# Nanobody mutations against a nitrite reductase small subunit

The target is the nitrite reductase (NAD(P)H) small subunit from the Bacteroidota/Chlorobiota group.

Target sequence: MKSLTIDGKLFVSVCSTDSLIPEKGKKIKFDDDIDMEVSIFKIDNEYFCVSNICPHKHQPVIYKGIVKDCTVTCPAHGWTYDLKTGENTNKHQGIKQLKKYEIFEKDGDIYIEKPKLEIPKWRQ

Starting nanobody, numbered sequentially along the chain: EVQLVESGGGLVQAGGSLGLSCSASGLTVSNSLMGWYRQAPGKQREFVARIYWGGNTSYADTVKGRFTISRDNAKNTVYLQMNSLKPEDTAVYYCSSLTSSGQYYWGQGTLVTVSS

Co-folded model of the target and the binder:
Amino acid sequence: MKSLTIDGKLFVSVCSTDSLIPEKGKKIKFDDDIDMEVSIFKIDNEYFCVSNICPHKHQPVIYKGIVKDCTVTCPAHGWTYDLKTGENTNKHQGIKQLKKYEIFEKDGDIYIEKPKLEIPKWRQ
Amino acid sequence: EVQLVESGGGLVQAGGSLGLSCSASGLTVSNSLMGWYRQAPGKQREFVARIYWGGNTSYADTVKGRFTISRDNAKNTVYLQMNSLKPEDTAVYYCSSLTSSGQYYWGQGTLVTVSS
Repeated sequence: MKSLTIDGKLFVSVCSTDSLIPEKGKKIKFDDDIDMEVSIFKIDNEYFCVSNICPHKHQPVIYKGIVKDCTVTCPAHGWTYDLKTGENTNKHQGIKQLKKYEIFEKDGDIYIEKPKLEIPKWRQ
Repeated sequence: EVQLVESGGGLVQAGGSLGLSCSASGLTVSNSLMGWYRQAPGKQREFVARIYWGGNTSYADTVKGRFTISRDNAKNTVYLQMNSLKPEDTAVYYCSSLTSSGQYYWGQGTLVTVSS
């Protein structure tokens, strides 16, 4: 797996650009931890990477969400999040944000900011 | 030899706009991670904006919505458009390049002063 470090932040190559279907989420897993799962979206030749975990009910389903105008609507309960900011588009539903990760394309490969998981020492 | 030369700095009133340019030689901006950093007197250098190889951009939270990084591959030049300037934006602004081997190159910097 290719990687790059930029300003102390680790980026990892996770797929080719050719593997992305426009306006359809692609789930990427890191080990077996669902909290490290992300969803990648391609919209109008821009790339977005967000947590696959819907913040409303902690469900790993964002990659199945419906895309419209750089938003994604979670299929579980229909909450809509802005892919550029992670914010809920309807503030009456809540202020919980969809976690975003940096993403870029280089030489036909998609790199994302690797999700971090801190494991308490007593569980090692 | 890699050279990065910034221009466009100066004195501007708060709320105003200023455009910076970074002319590159010895590298190709489309094949480099290009960015802008700034350093105010007595403070550490901080990230402002970067443009990745594929054209995706990233910004510091303090400048989002006000600053725009762009590049012109034909002129081998990177730009920073700064709008809605604040006194806290006063700093020396540096153009940067990061190679695939992890080495940074820096320009000499251009001073931006924002008066209230």

All structures and outcomes here are computational predictions about the interface, not measurements.

## Round 1: arginine 50 to aspartate, serine 100 to tyrosine

Following these mutations, the complex shows greatly impaired predicted binding, with no reliable pose. In the starting binder, Arg50 in CDR2 forms a salt bridge with target Asp7, while Ser100 in CDR3 makes no steady contact. Aspartate would face Asp7 with a like charge, a plausible cause, though the bulky tyrosine may contribute.

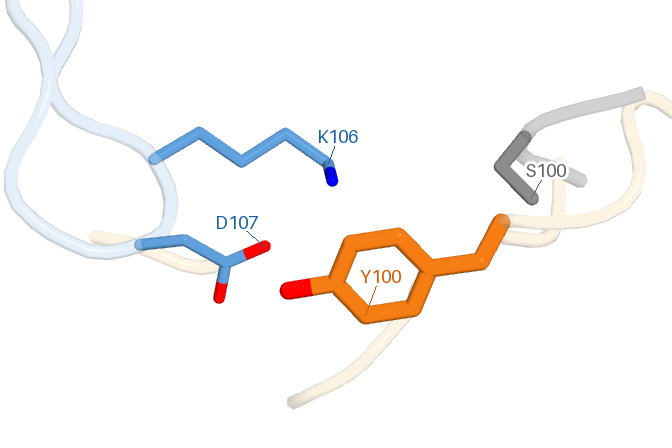
Serine 100 to tyrosine, overlaid on the earlier pose near target Lys106 and Asp107, with the old side chain gray, the new orange and target residues blue. Only one of the repeated predictions is pictured each time, with dashes for its possible hydrogen bonds; a bond that most other predictions lack is treated as absent in the text.

## Round 2: tyrosine 52 to leucine, serine 58 to glycine

This pair is expected to weaken the complex severely, leaving its arrangement uncertain. Both original CDR2 residues hydrogen-bond to target Glu102, and Tyr52 also rests against target Phe104. Neither replacement has a side chain that can hydrogen-bond, and leucine gives up the aromatic ring.

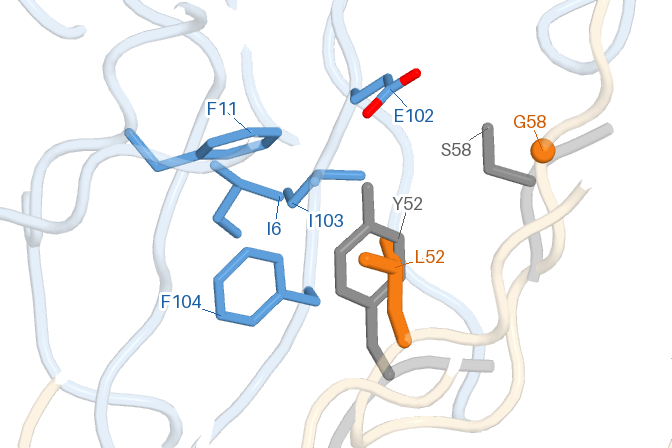
Tyrosine 52 to leucine and serine 58 to glycine, near target Glu102 and Phe104.

## Round 3: leucine 33 to isoleucine, threonine 57 to isoleucine, serine 58 to tyrosine

The binder bearing these mutations falls far below the best design so far in prediction and cannot be placed confidently. Leu33 in CDR1 normally lies against target Ile6, while Thr57 has no steady partner. Isoleucine reshapes the Ile6 contact, and tyrosine may be too long to keep Ser58's bond to target Glu102.

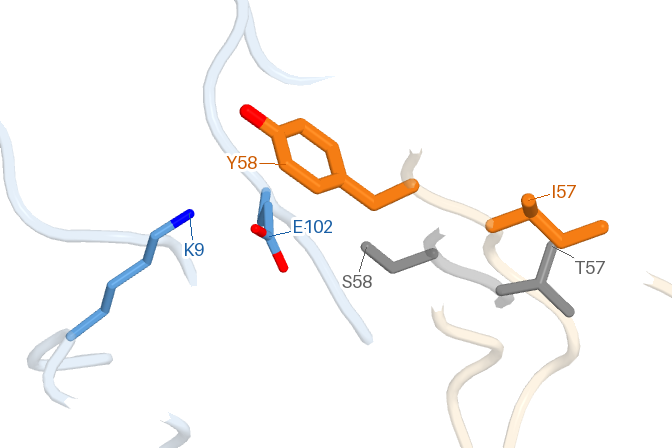
Serine 58 to tyrosine and threonine 57 to isoleucine, near target Lys9 and Glu102.

## Round 4: glycine 54 to arginine, leucine 98 to tryptophan

In simulations, this variant binds far less favorably than the best design so far, without a dependable pose. Gly54 in CDR2 makes a backbone-to-backbone hydrogen bond with target Glu105, and Leu98 in CDR3 touches target Ile6. Either large replacement could crowd these close approaches.

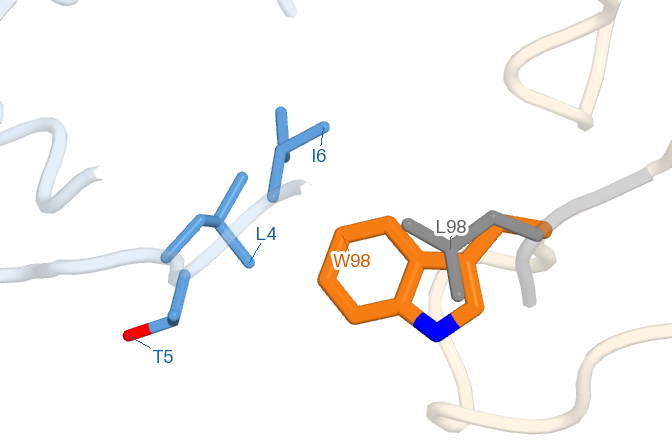
Leucine 98 to tryptophan, overlaid on the earlier pose near target Leu4 and Ile6.

## Round 5: tryptophan 53 to glutamate, serine 100 to tyrosine

Our model estimates that these mutations sharply diminish binding, and it finds no convincing placement. Trp53 in CDR2 covers target Leu4, Phe104 and Lys106. Glutamate might pair with the lysine but would suit the hydrophobic residues poorly. Tyrosine again occupies position 100, so its share is unknown.

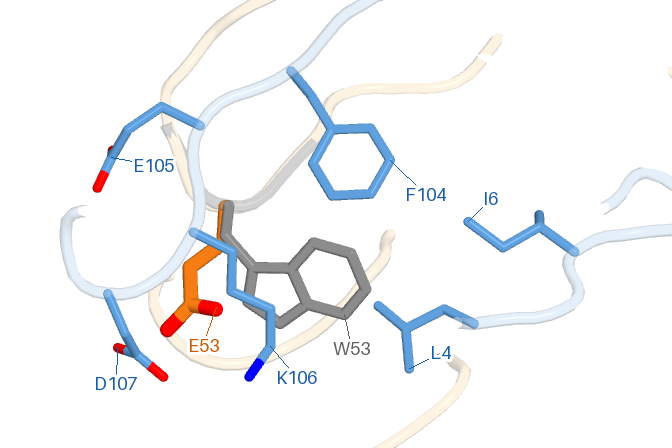
Tryptophan 53 to glutamate, overlaid on the earlier pose near target Leu4, Phe104 and Lys106.

## Round 6: tyrosine 52 to asparagine, leucine 98 to isoleucine, serine 100 to glycine

For this variant, predicted affinity is far lower than for the best design so far, and the pose is unresolved. Asparagine can hydrogen-bond but lacks Tyr52's reach toward target Glu102 and its ring against target Phe104. Reshaping the side chain beside target Ile6, or loosening CDR3 with glycine, could also matter.

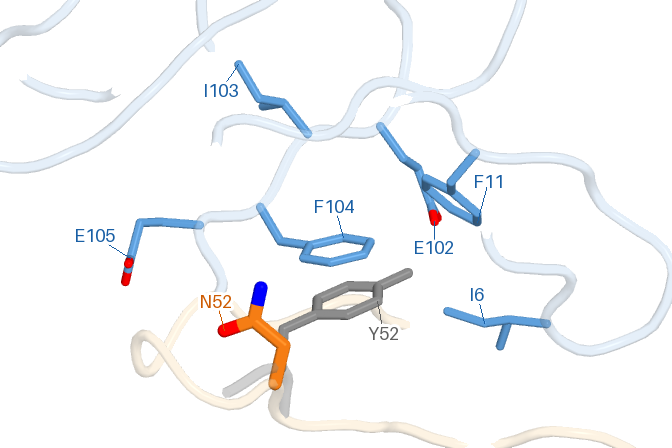
Tyrosine 52 to asparagine, overlaid on the earlier pose near target Glu102 and Phe104.

## Round 7: arginine 50 to histidine, tryptophan 53 to tyrosine

Following these mutations, modelled binding is badly impaired and no trustworthy complex emerges. Histidine is shorter than arginine and mostly neutral, so it probably cannot sustain the salt bridge to target Asp7. Tyrosine stays aromatic but offers target Leu4, Phe104 and Lys106 less surface.

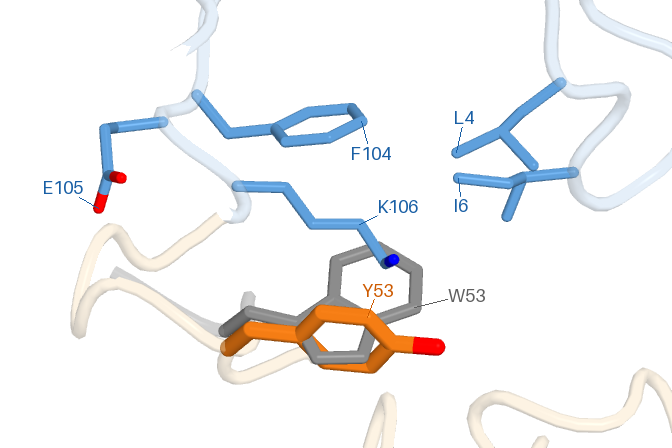
Tryptophan 53 to tyrosine, overlaid on the earlier pose near target Leu4, Phe104 and Lys106.

## Round 8: tyrosine 52 to phenylalanine, asparagine 56 to aspartate

This pair is expected to weaken the complex greatly, with the binder's position left in doubt. Phenylalanine keeps the ring but drops the hydroxyl that bonds to target Glu102. Asn56 in CDR2 touches target Phe104 and hydrogen-bonds to the backbone of target Ile103. Aspartate cannot donate such a bond and brings negative charge near Glu102.

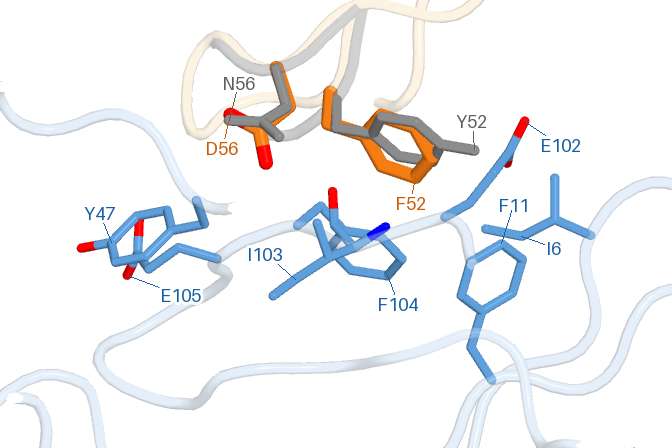
Tyrosine 52 to phenylalanine and asparagine 56 to aspartate, overlaid on the earlier pose near target Glu102, Ile103 and Phe104.

## Round 9: arginine 50 to isoleucine, asparagine 56 to threonine

The binder bearing this pair is predicted to underperform the best design so far by a wide margin, with no credible pose. Isoleucine cannot form a salt bridge with target Asp7, and the shorter threonine may not reach the backbone of target Ile103.

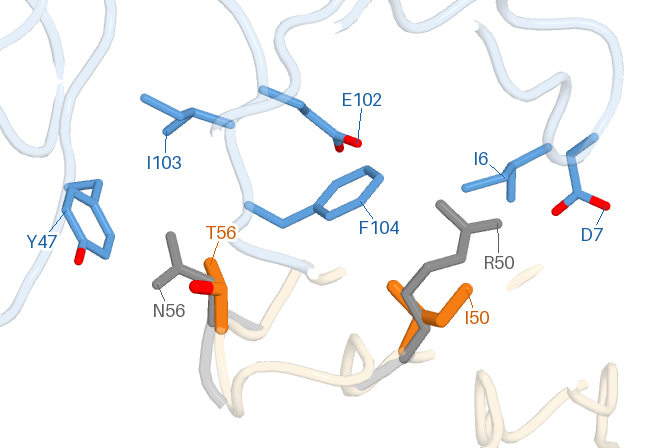
Asparagine 56 to threonine and arginine 50 to isoleucine, overlaid on the earlier pose near target Asp7 and Ile103.

## Round 10: leucine 33 to isoleucine, tyrosine 52 to phenylalanine

In simulations, this variant binds much less favorably than the best design so far and has no assured placement. The mutations alter the branching against target Ile6 and remove a hydrogen bond to target Glu102. Both are conservative, and the contacts do not explain so large a drop.

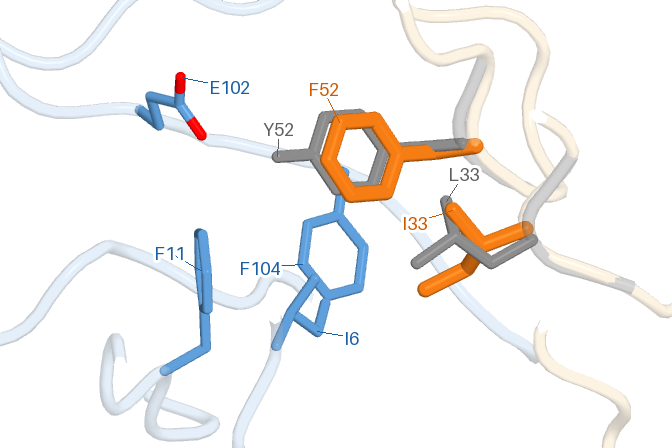
Tyrosine 52 to phenylalanine and leucine 33 to isoleucine, overlaid on the earlier pose near target Ile6 and Glu102.

## Round 11: serine 100 to aspartate, tyrosine 104 to arginine

Our model estimates that these CDR3 mutations boost binding, and both are carried forward in the best design so far. Where Ser100 had no steady partner, Asp100 forms a salt bridge with target Lys106, despite the like charge of target Asp107 nearby. Arg104 replaces tyrosine's hydrogen bond to target Asp7 with a salt bridge. Binder Trp53 also gains contact with target Ile6. Better charge pairing probably explains the gain, though neither mutation is tested alone.

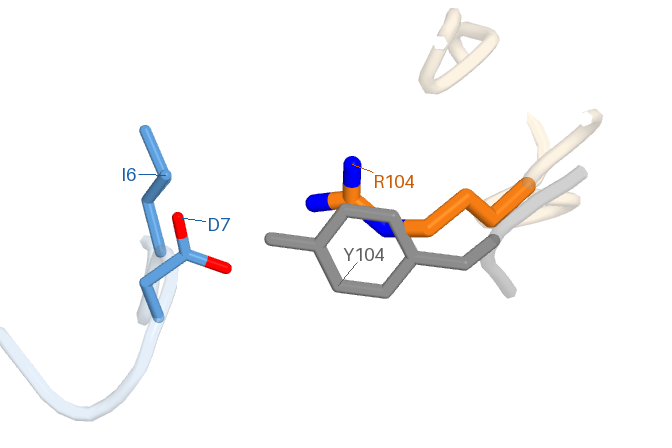
Tyrosine 104 to arginine, near target Ile6 and Asp7.

## Round 12: leucine 33 to tyrosine, tyrosine 52 to phenylalanine, leucine 98 to isoleucine

For this variant, predicted affinity is higher than for the best design so far, which it replaces with all three mutations kept. Tyr33 maintains the contact with target Ile6. Phe52 loses the hydrogen bond to target Glu102 but nestles against target Ile6, Phe11, Glu102 and Phe104. Ile98 only grazes Ile6, where Leu98 no longer had a steady contact.

Elsewhere, binder Asp100 adds a backbone hydrogen bond with target Lys106, and binder Ser58 settles against Glu102. Binder Asn56 loses contact with Phe104, and binder Arg50 comes near the like charge of target Lys9. Broader hydrophobic packing may outweigh these costs. Since Phe52 also appears in rounds 8 and 10, its value seems to depend on the accompanying residues.

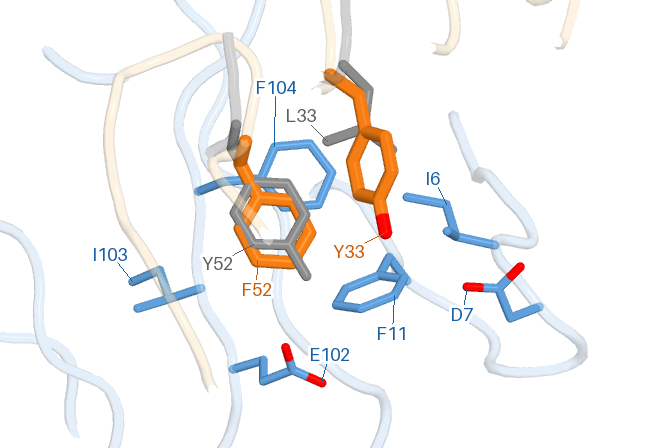
Tyrosine 52 to phenylalanine and leucine 33 to tyrosine, near target Ile6, Phe11, Glu102 and Phe104.

## Round 13: tyrosine 33 to serine, arginine 50 to lysine, phenylalanine 52 to leucine

Following these mutations, predicted binding is greatly impaired, and the binder adopts a different pose. Ser33 meets target His58 instead of Ile6. Lys50 trades arginine's salt bridges with target Asp7 and Glu102 for one with target Asp35, and touches target Ile34. Leu52 lies against target Ile34 and Pro60. Keeping the positive charge apparently cannot hold the original site when both rings are removed.

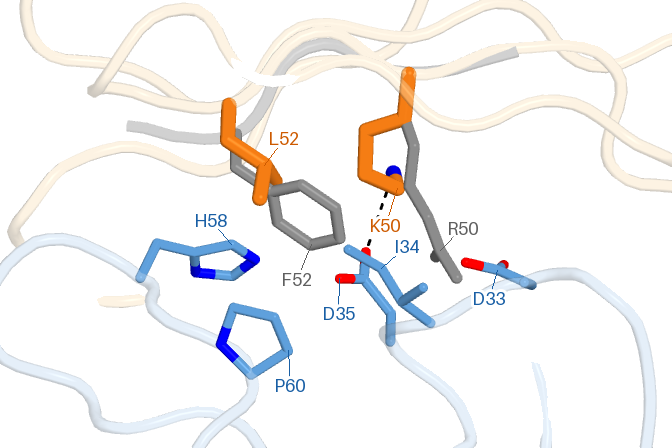
Arginine 50 to lysine and phenylalanine 52 to leucine, with the old binder overlaid on the new pose near target Ile34, Asp35 and Pro60.

## Round 14: tyrosine 33 to aspartate, aspartate 100 to histidine

This pair is expected to weaken the complex drastically, leaving no well-defined pose. Asp33 would put a charge against hydrophobic target Ile6, close to acidic Asp7. Histidine at 100 cannot keep the salt bridge to target Lys106.

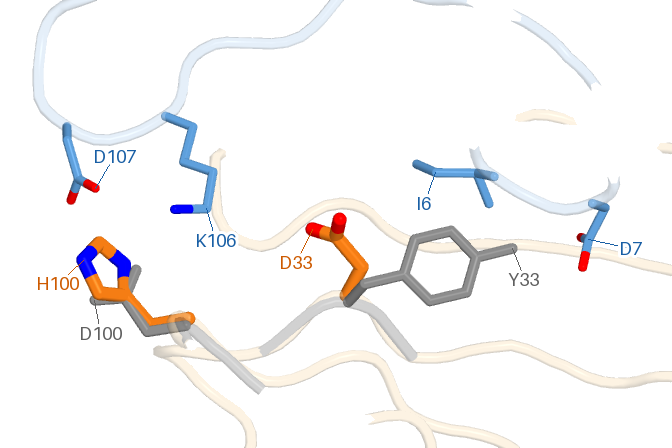
Aspartate 100 to histidine and tyrosine 33 to aspartate, overlaid on the earlier pose near target Ile6, Asp7 and Lys106.

## Round 15: tyrosine 33 to phenylalanine, aspartate 100 to serine

The binder bearing these mutations is predicted to underperform the best design so far. Phe33 still contacts target Ile6, but Ser100 merely brushes target Lys106, losing both the salt bridge and the backbone hydrogen bond. Binder Phe52 also loses contact with target Glu102. The missing Lys106 bonds are the likeliest cause, although the mutations are not separated.

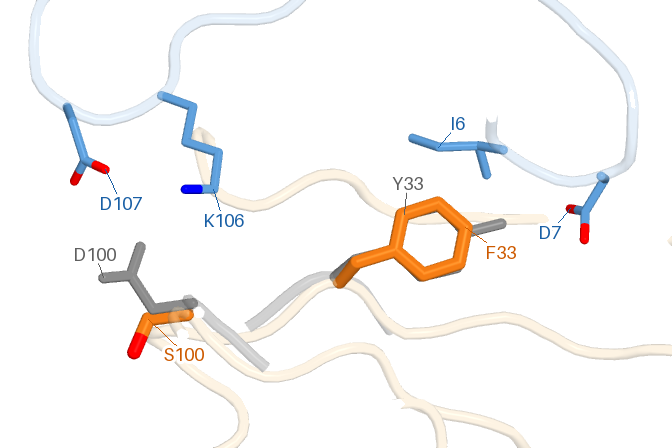
Tyrosine 33 to phenylalanine and aspartate 100 to serine, near target Ile6 and Lys106.

## Round 16: glycine 54 to asparagine, aspartate 100 to threonine, arginine 104 to glutamate

In simulations, this variant binds far less favorably than the best design so far and cannot be positioned reliably. Glu104 would repel target Asp7, and Thr100 has no charge for target Lys106. Asparagine may also disturb Gly54's backbone pairing with target Glu105.

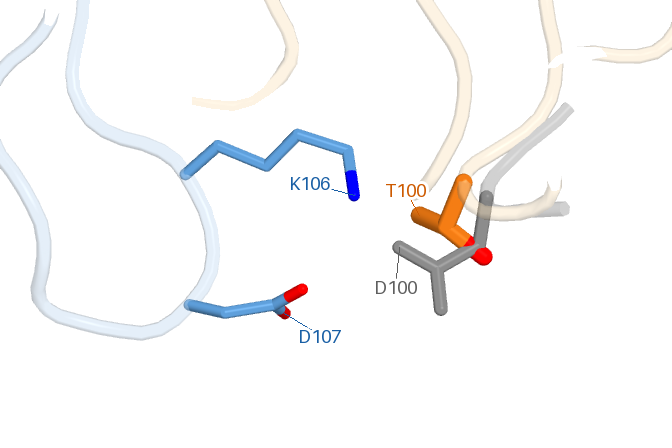
Aspartate 100 to threonine, overlaid on the earlier pose near target Lys106 and Asp107.

## Round 17: arginine 50 to methionine, aspartate 100 to asparagine

Our model estimates that this pair strongly diminishes binding, with the pose left uncertain. Both replacements roughly preserve size while removing charge. That suggests the salt bridges to target Asp7, Glu102 and Lys106 together matter more than relief from the like charges of target Lys9 and Asp107.

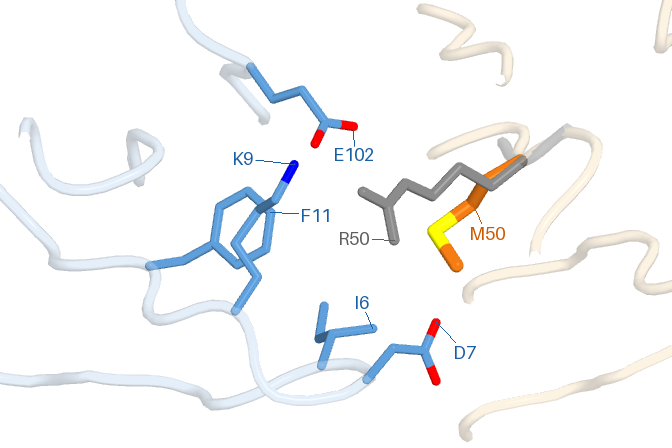
Arginine 50 to methionine, overlaid on the earlier pose near target Asp7, Lys9 and Glu102.

## Round 18: tyrosine 33 to isoleucine, arginine 50 to glutamate, aspartate 100 to glutamate

For this variant, predicted affinity is far below that of the best design so far, and no convincing pose appears. Glu50 would face acidic target Asp7 and Glu102, while Ile33 removes the ring beside target Ile6. Glu100 keeps a charge suited to target Lys106, but its own effect cannot be judged here.

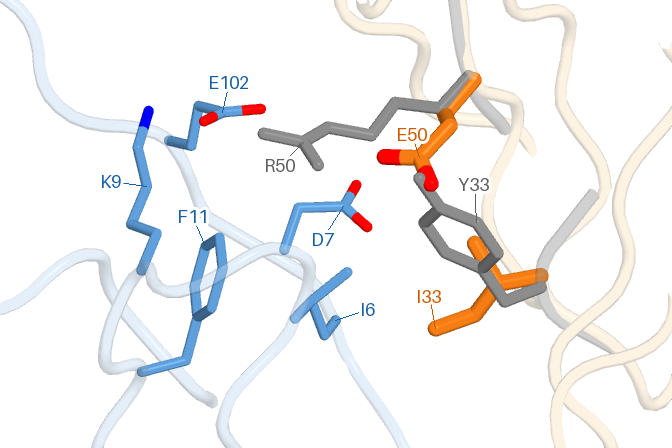
Arginine 50 to glutamate and tyrosine 33 to isoleucine, overlaid on the earlier pose near target Ile6, Asp7 and Glu102.

## Round 19: tyrosine 33 to tryptophan, aspartate 100 to tyrosine, arginine 104 to tyrosine

Following these mutations, modelled binding is severely impaired, with no dependable arrangement. The tyrosines forfeit the CDR3 salt bridges to target Lys106 and Asp7, and tryptophan may crowd target Ile6. The starting binder holds its pose with Tyr104, so that reversion alone seems an unlikely explanation.

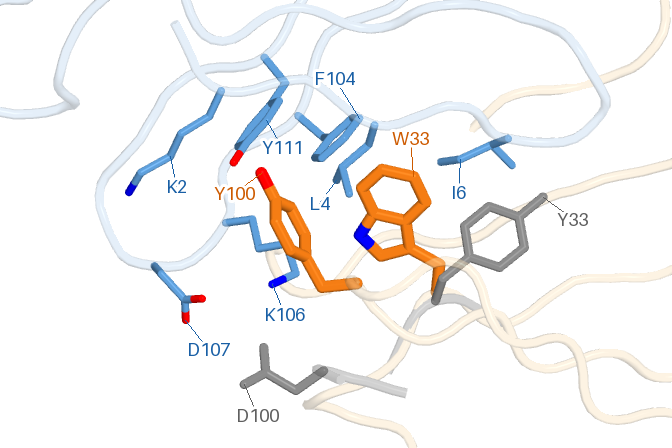
Aspartate 100 to tyrosine and tyrosine 33 to tryptophan, overlaid on the earlier pose near target Ile6, Lys106 and Asp107.

## What this target wants

The best design overall comes from round 12, with Tyr33, Phe52, Ile98, Asp100 and Arg104 as its differences from the start. It is predicted to bind far better than the starting nanobody, with moderate confidence in the interface.

Final sequence: EVQLVESGGGLVQAGGSLGLSCSASGLTVSNSYMGWYRQAPGKQREFVARIFWGGNTSYADTVKGRFTISRDNAKNTVYLQMNSLKPEDTAVYYCSSITDSGQRYWGQGTLVTVSS

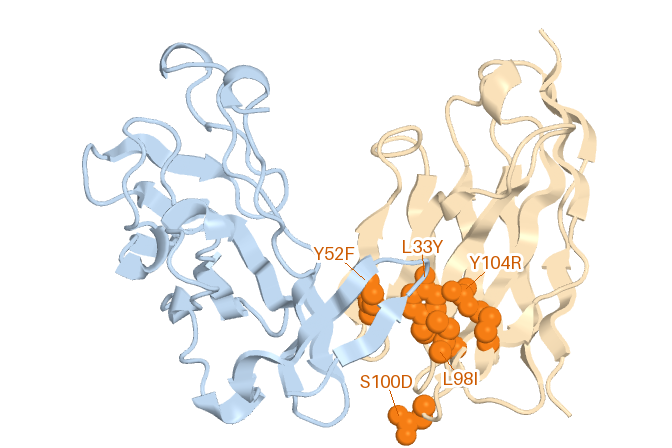
The final complex, with the target pale blue, the binder pale orange and side chains that differ from the start as orange spheres.

The predictions favor aromatic residues at binder positions 33, 52 and 53, covering the strand surface formed by target Leu4, Ile6, Phe11 and Phe104. Around that patch they favor matched charges: binder Arg50 for target Asp7 and Glu102, Arg104 for Asp7, and Asp100 for target Lys106.

The favored design also keeps a set of hydrogen bonds. Binder Gly54 pairs with the backbone of target Glu105, Asn56 with the backbones of target Tyr47 and Ile103, and Ser58 with target Glu102. Framework Tyr37, never mutated here, bonds to target Asp7.

The predictions disfavor variants that replace Arg50, put acidic residues opposite target Asp7, strip the charge from Asp100, shrink the aromatic cluster or add bulk at Gly54. Every round combines mutations, so these preferences are inferences from combinations, and a residue such as Phe52 can fare very differently in different company.